User: The target is hemerythrin from Pseudomonadota: MAFFNWTNDLASSNPQIDSDHKHLIDLLNQLHDAMSSGKGNAVLGNILDELIKYTATHFKREETLMQQIGYVDYVSHKAEHDKFVGEALALQNRFKTGAAMLTVSVFNFLSNWLRDHIKSRDVKLGQALLAKK
The starting nanobody, numbered sequentially, is: QVQLQESGGGLVQPGGSLRLSCAASGSDLADDDMGWYRQVPGKERELVATIINNNRSMFADSARGRFTISRGNAKNTVYLQMNNLKPEDTAVYYCWSDEFYSGIEETWGQGTQVTVSS

Folding the sequences together gives this model.
């Protein structure tokens, strides 16, 4: 059983957005499993790198969709994306330089942020995209 | 500044039990995330168990089912109850804490030796 499970309250009514979120959840579960099985920092760092890259790509997809429909919350939604990417890149750099260890705090930050952002922002975006069809 | 003090390590026979304690002192950050990592010489530190603010826990596969983690009543102490100990559990056990929302400010204890041998 996966540590972070897809639940119906995460569904956005947009297949691409939901597919992206399921992949991000899979990467989080890979990070969890690597931590639980005692993998070293190089393995954990590689999973973190893939997660950050995919998140940035996913955010650009959402931002493009928001611009296409003239989304009312574009500025505030994009601001959350930009803040998260900045924080994630700062964490990544500290781990790559040996300034910090990859601990459960990083996993908790990423997983809690993702769940909260999906529920509070991306579900609303999906509803707005559906209404504009 | 948070400081962490471990106790409860020692020598135990296989199948035995130990209870590790960690007391946090200093700033109020000690009751966010706390837990235990361990290190065998020549290896990186690895997760053993953590407890987050709402009593959720994450465990290493090797500890699941044998170890439990809990906070003390004052929430500045975390305990690791280790049951059915095995020789591969021999390591230095480090208490760890972190407040993620203030930036990652990890604090580590000095470590306590656990030795499991017949």
């Amino acid at each position: 059983m996966a540590f972070f499970n897809w639940t119906n309250d995460l569904a956005s009514s947009n297949p691409q957005i939901d597919s992206d979120h399921k992949h991000l959840i899979d990467l989080l579960n890979q990070l969890h499993d690597a931590m639980s099985s005692g993998k070293g920092n190089a393995v954990l760092g590689n999973i973190l790198d893939e997660l950050i890259k995919y998140t940035a790509t996913h955010f650009k997809r959402e931002e493009t969709l928001m611009q296409q429909i003239g989304y009312v919350d574009y500025v505030s939604h994009k601001a959350e994306h930009d803040k998260f990417v900045g924080e994630a890149l700062a964490l990544q750099n500290r781990f790559k330089t040996g300034a910090a260890m990859l601990t459960v705090s990083v996993f908790n930050f990423l997983s809690n942020w993702l769940r909260d952002h999906i529920k509070s922002r991306d579900v609303k975006l999906g509803q707005a995209l559906l209404a504009k069809k | 500044q948070v400081q962490l003090q471990e106790s409860g390590g020692g020598l135990v026979q296989p199948g035995g039990s130990l209870r590790l304690s960690c007391a946090a002192s200093g700033s109020d950050l000690a009751d966010d995330d706390m837990g235990w990592y361990r290190q065998v010489p020549g290896k990186e530190r690895e997760l053993v168990a953590t407890i987050i603010n709402n009593n959720r826990s994450m465990f290493a596969d090797s500890a699941r089912g044998r170890f439990t983690i809990s906070r003390g009543n004052a929430k500045n102490t975390v305990y690791l109850q280790m049951n059915n100990l095995k020789p591969e559990d021999t390591a230095v056990y480090y208490c760890w804490s972190d407040e993620f929302y203030s930036g990652i400010e990890e604090t580590w204890g000095q470590g306590t030796q656990v030795t499991v041998s017949s």

Advisor: Every structure and binding verdict here comes from computation rather than experiment.

User: In the first trial, is it correct that the binder with Thr50 to Met and Glu106 to Val is predicted to outperform the starting design?

Advisor: Incorrect; it is predicted to do far worse, and no reliable binding pose emerges. Originally, Thr50 in CDR2 rests against the target's Val104, and Glu106 in CDR3 hydrogen-bonds to the target's Thr103. Valine cannot make that side-chain bond and methionine may crowd its site, but either could be responsible. The start remains the working design.

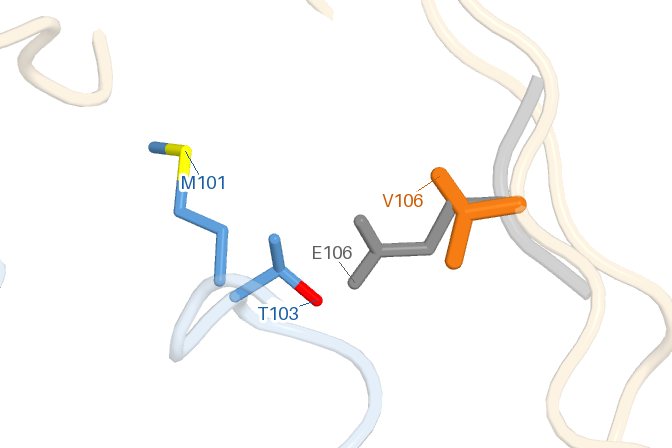
Glu106 to Val, overlaid on the earlier pose near Met101 and Thr103, with the old side chain gray, the new one orange and target residues blue. The close-ups each come from a single predicted structure, whose polar contacts are dashed; the discussion ignores those that don't recur across predictions.

User: True or false: Asp33 to Tyr would boost predicted affinity.

Advisor: False; predicted affinity drops sharply, leaving no dependable pose. Asp33 in CDR1 only grazes the target's Asn108, so its contacts hardly explain the loss. A large ring may be awkward to accommodate there.

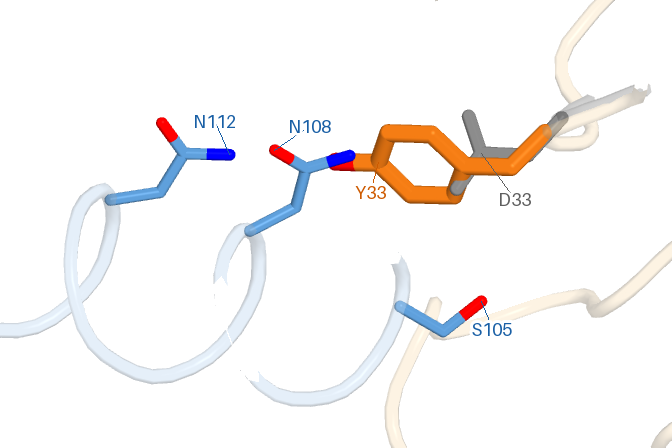
Asp33 to Tyr, overlaid on the earlier pose near the target's Ser105, Asn108 and Asn112.

User: What happens if we go with Trp96 to Val and Phe100 to Leu?

Advisor: Modelled binding gets much weaker, with no convincing placement. In CDR3, Trp96 lies across the target's Thr103, Val104 and Ser105, while Phe100 just brushes its Phe109. Losing tryptophan's broad surface seems the likelier cause, though neither substitution is tested alone.

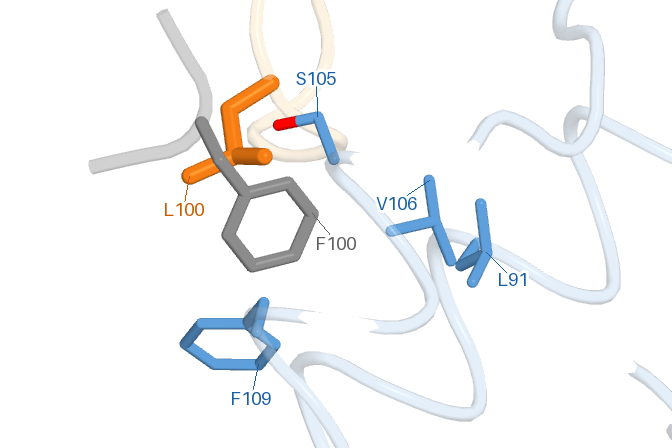
Phe100 to Leu, with the target's Leu91, Ser105, Val106 and Phe109.

User: Does Thr50 to Met with Tyr101 to Gly improve predicted binding?

Advisor: No, it makes predicted binding far worse, and the pose is uncertain. Tyr101 in CDR3 has no lasting target contact, though glycine could loosen the loop. Met50 recurs from the first trial, which suggests, without proving, that the space beside the target's Val104 suits a short side chain.

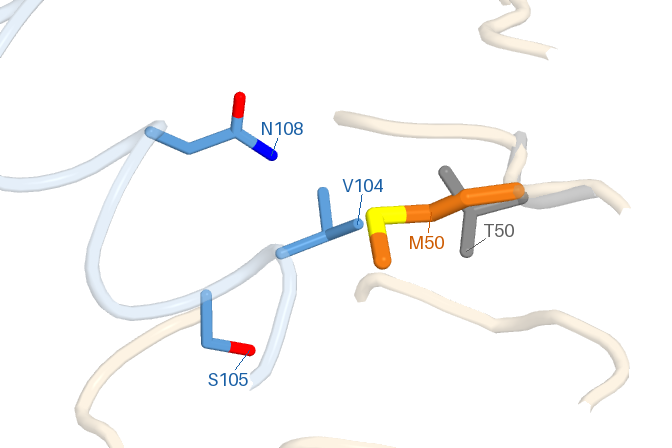
Thr50 to Met, overlaid on the earlier pose near the target's Val104, Ser105 and Asn108.

User: What happens to affinity when Gly103 to Pro and Ile104 to Leu are introduced?

Advisor: Predicted affinity rises, and this becomes the working design. In CDR3, Gly103 makes no consistent contact, whereas proline meets the target's Phe109. Leucine keeps isoleucine's contacts with the target's Leu91 and Val106 and adds Ser105 and Phe109. The pair seems to cover this largely hydrophobic helical patch better, and proline may also stiffen the loop.

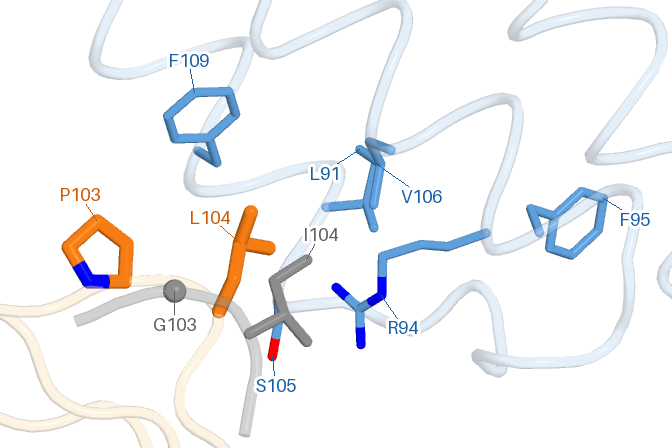
Gly103 to Pro and Ile104 to Leu, with the target's Leu91, Ser105, Val106 and Phe109.

User: Is it correct to expect Arg56 to Val with Asp98 to Tyr to outperform the working design?

Advisor: Incorrect; it underperforms in the prediction. Arg56 in CDR2 lies against the target's Phe3 and hydrogen-bonds to its backbone, and valine does neither. In CDR3, Tyr98 still touches the target's Ser105 but lacks aspartate's hydrogen bond to it. The binder's Met58 also loses Phe3, and its Phe59 loses a backbone bond to the target's Ser36, so the cost may be spread widely.

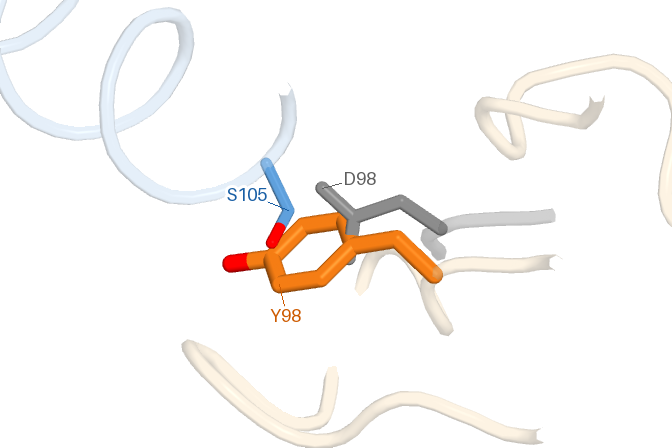
Asp98 to Tyr, with the target's Ser105.

User: True or false: Asn53 to Ile with Asp98 to Asn would raise predicted affinity.

Advisor: False; predicted affinity goes down. Position 53 in CDR2 makes no sustained contact either way. Asn98 stays against the target's Ser105 without the hydrogen bond, perhaps because a neutral amide is a weaker acceptor. CDR3 also shifts: Tyr101 and Pro103 gain contacts, but Leu104 leaves the target's Ser105, Val106 and Phe109.

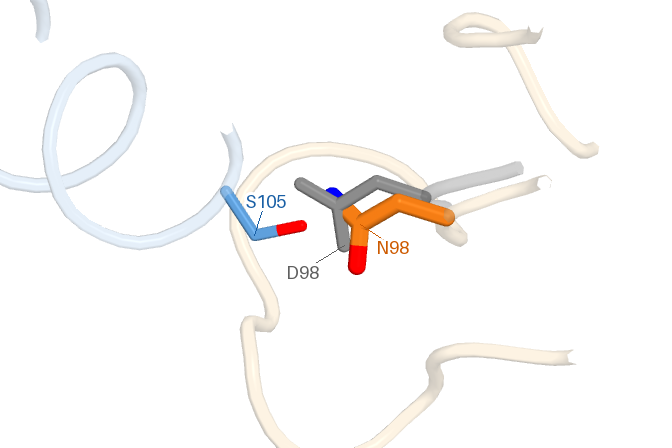
Asp98 to Asn, with the target's Ser105.

User: What happens if we go with Leu104 to Phe?

Advisor: Predicted binding improves, and the working design takes on Phe104. Like leucine, it touches the target's Leu91, Ser105, Val106 and Phe109, and the binder's Trp96 regains contact with the target's Thr103. The larger aromatic side chain probably fills the same hydrophobic patch more fully.

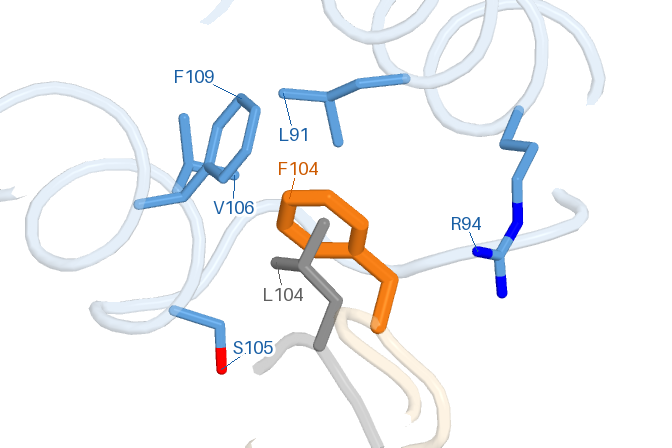
Leu104 to Phe, with the target's Leu91, Arg94, Ser105, Val106 and Phe109.

User: Does Asp33 to Lys with Phe104 to Val improve predicted binding?

Advisor: No, predicted binding is much worse, with no trustworthy pose. Asp33 now hydrogen-bonds to the target's Asn108, and lysine replaces that short, negative acceptor with a long, positive donor. Valine offers the patch around the target's Leu91 far less surface than phenylalanine. Either could hurt.

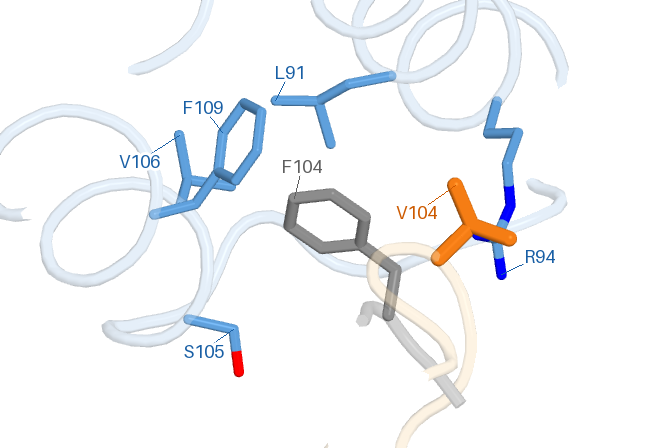
Phe104 to Val, overlaid on the earlier pose near the target's Leu91, Val106 and Phe109.

User: What happens to affinity when Met58 to Tyr and Glu106 to Tyr are introduced?

Advisor: Computed affinity falls steeply, and no clear pose remains. Met58 in CDR2 nestles among the target's Phe3, His32, Val104 and Phe107, where a flexible chain may fit better than a rigid ring. The other tyrosine replaces the carboxylate bonded to the target's Thr103. Their effects cannot be separated.

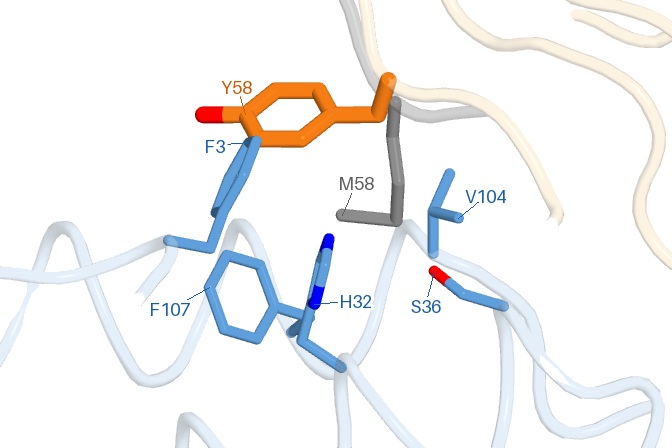
Met58 to Tyr, overlaid on the earlier pose near the target's Phe3, His32, Val104 and Phe107.

User: Is it correct that Asp33 to Asn with Phe104 to Tyr is predicted to beat the working design?

Advisor: Incorrect; it is predicted to underperform. Asn33 only skims the target's Asn108, where aspartate forms a hydrogen bond. Tyr104 bonds to the backbone of the target's Glu87 and touches Leu91 and Arg94, but leaves Ser105, Val106 and Phe109. The binder's Thr50 and Trp96 also lose contacts, so the new bond apparently fails to compensate.

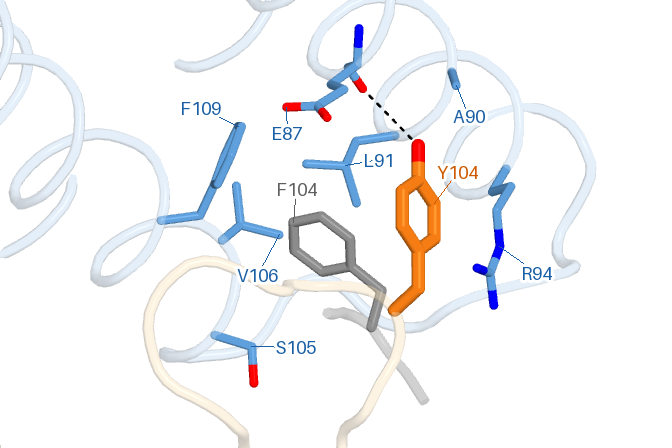
Phe104 to Tyr, with the target's Glu87, Leu91, Arg94, Val106 and Phe109.

User: True or false: Asp32 to Tyr would boost predicted affinity.

Advisor: False; predicted affinity stays about level, and the working design is unchanged. Neither residue at this CDR1 position keeps hold of the target. The binder's Trp96 loses the target's Val104, and its Glu106 loses the bond to Thr103, at no evident cost.

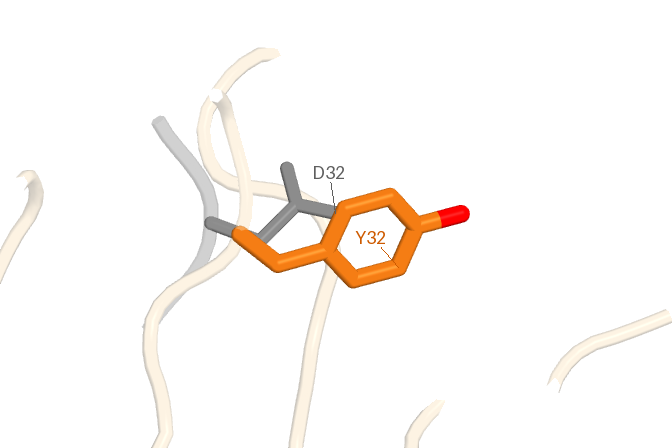
Asp32 to Tyr, with no target residue close enough to draw.

User: What happens if we go with Phe104 to Tyr alone?

Advisor: Predicted binding gets weaker. The ring again trades the target's Ser105, Val106 and Phe109 for Arg94, while keeping Leu91. New hydrogen bonds form, including from the binder's Asp33 and Asn53, but its Glu106 loses the bond to the target's Thr103 and its Trp108 loses contact there. The added hydroxyl seems to suit this patch poorly, and could account for the earlier loss alongside Asn33.

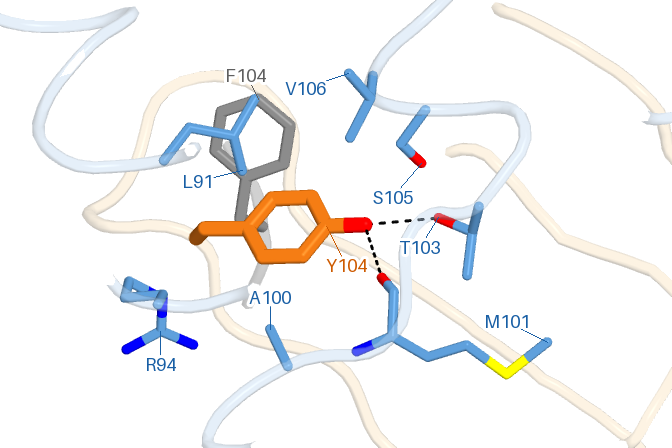
Phe104 to Tyr, with the target's Leu91, Arg94, Thr103, Ser105 and Val106.

User: Does Arg56 to Leu with Met58 to Asn improve predicted binding?

Advisor: No, it makes predicted binding far worse, without a credible pose. Leucine removes a positive charge near the target's Arg115, but cannot make arginine's side-chain bond to the Phe3 backbone. Asparagine puts a short polar group into Met58's mostly hydrophobic site. Together they probably undo CDR2's hold around the target's Phe3.

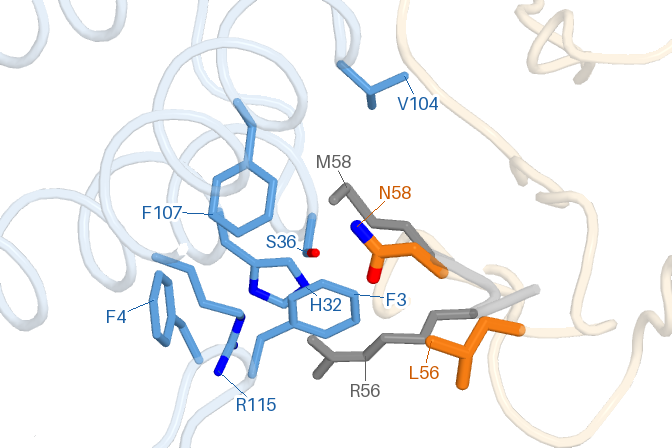
Arg56 to Leu and Met58 to Asn, overlaid on the earlier pose near the target's Phe3, His32, Phe107 and Arg115.

User: What happens to affinity when Ser57 to Leu and Glu106 to Asp are introduced?

Advisor: Predicted affinity rises, and both join the working design. Position 57 in CDR2 only grazes the target's Phe3, before and after. Asp106 keeps the hydrogen bond to the target's Thr103 and adds one to Ser105, while the binder's Asp98 gives up its own bond to that serine. The binder's Pro103 also gains the target's Leu91 and Val106. The shorter acid plausibly sits better between those hydroxyls, although a contribution from Leu57 cannot be excluded.

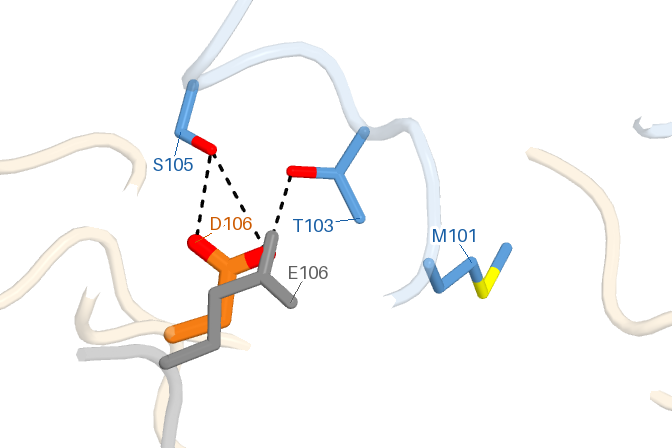
Glu106 to Asp, with the target's Met101, Thr103 and Ser105.

User: Is it correct to expect Asp33 to Tyr with Arg56 to Gly to outperform the working design?

Advisor: Incorrect; it is predicted to fall far short. Tyr33 touches the target's Asn108 but hydrogen-bonds to Asn112 instead. Gly56 abandons the target's Phe3, as does the binder's Met58, and Pro103 slips off the target's Leu91 and Val106. Both CDR2 and CDR3 thus appear less well seated.

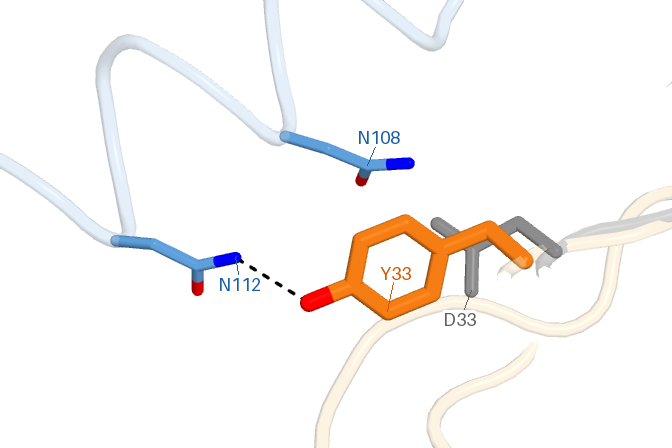
Asp33 to Tyr, with the target's Asn108 and Asn112.

User: True or false: Asp33 to Tyr with Asn53 to Ser would boost predicted affinity.

Advisor: False; predicted affinity goes down, though less steeply. Tyr33 again swaps the bond to the target's Asn108 for one to Asn112, and the binder's Pro103 loses the target's Val106. Position 53 has no stable contact either way. The milder decline suggests that removing Arg56 adds to the previous trial's loss.

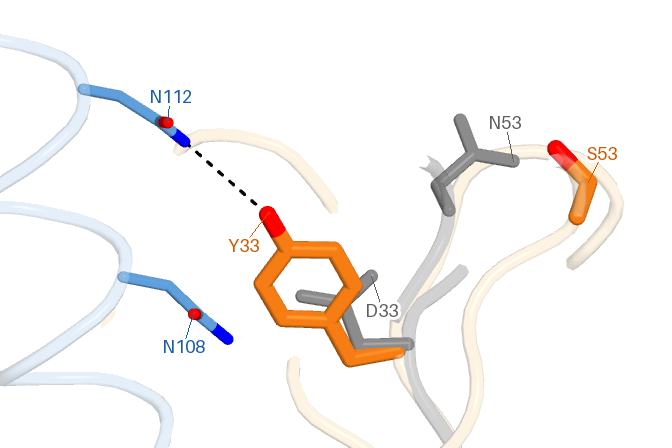
Asp33 to Tyr and Asn53 to Ser, with the target's Asn108 and Asn112.

User: Which design is best overall, and what does this target want?

Advisor: The best carries Ser57 to Leu, Gly103 to Pro, Ile104 to Phe and Glu106 to Asp. It is predicted to bind far better than the start, with a confidently modelled interface.

Its sequence is: QVQLQESGGGLVQPGGSLRLSCAASGSDLADDDMGWYRQVPGKERELVATIINNNRLMFADSARGRFTISRGNAKNTVYLQMNNLKPEDTAVYYCWSDEFYSPFEDTWGQGTQVTVSS

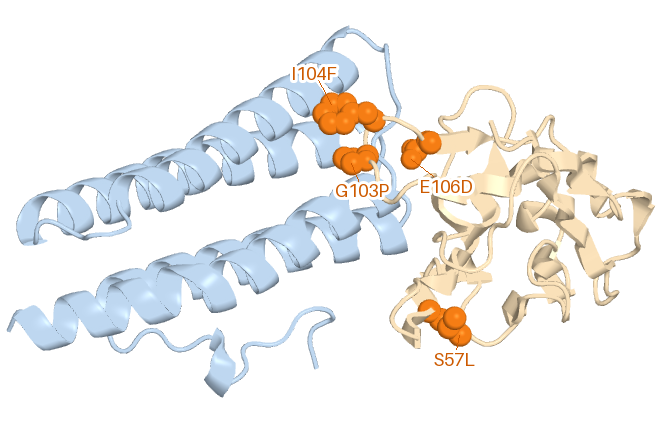
The final complex, with the target pale blue, the binder pale orange and side chains that differ from the start as orange spheres.

The predictions favor nonpolar coverage from CDR3. Pro103 covers the target's Leu91, Ser105, Val106 and Phe109, while Phe104, preferred over leucine or tyrosine, ends up against its Glu87, Ala90, Leu91 and Arg94. They also favor short acids at binder positions 106, facing the target's Thr103 and Ser105, and 33, facing its Asn108.

Around the target's Phe3 and Val104, they favor keeping the binder's long hydrogen-bond donor Arg56, flexible Met58, small Thr50 and broad Trp96, and beside its Ser105, Asp98, though that evidence comes from paired substitutions. The framework's Tyr37, Arg45 and Trp108 cover the target's Met101, and its Glu44 and Asp61 bond to the target's backbone at Asn41 and Ser36, but none is varied.

The clearest things to avoid are tyrosine at binder positions 33 and 104. Variants that shorten Arg56 or remove the acid at 106 are also consistently predicted to bind less well.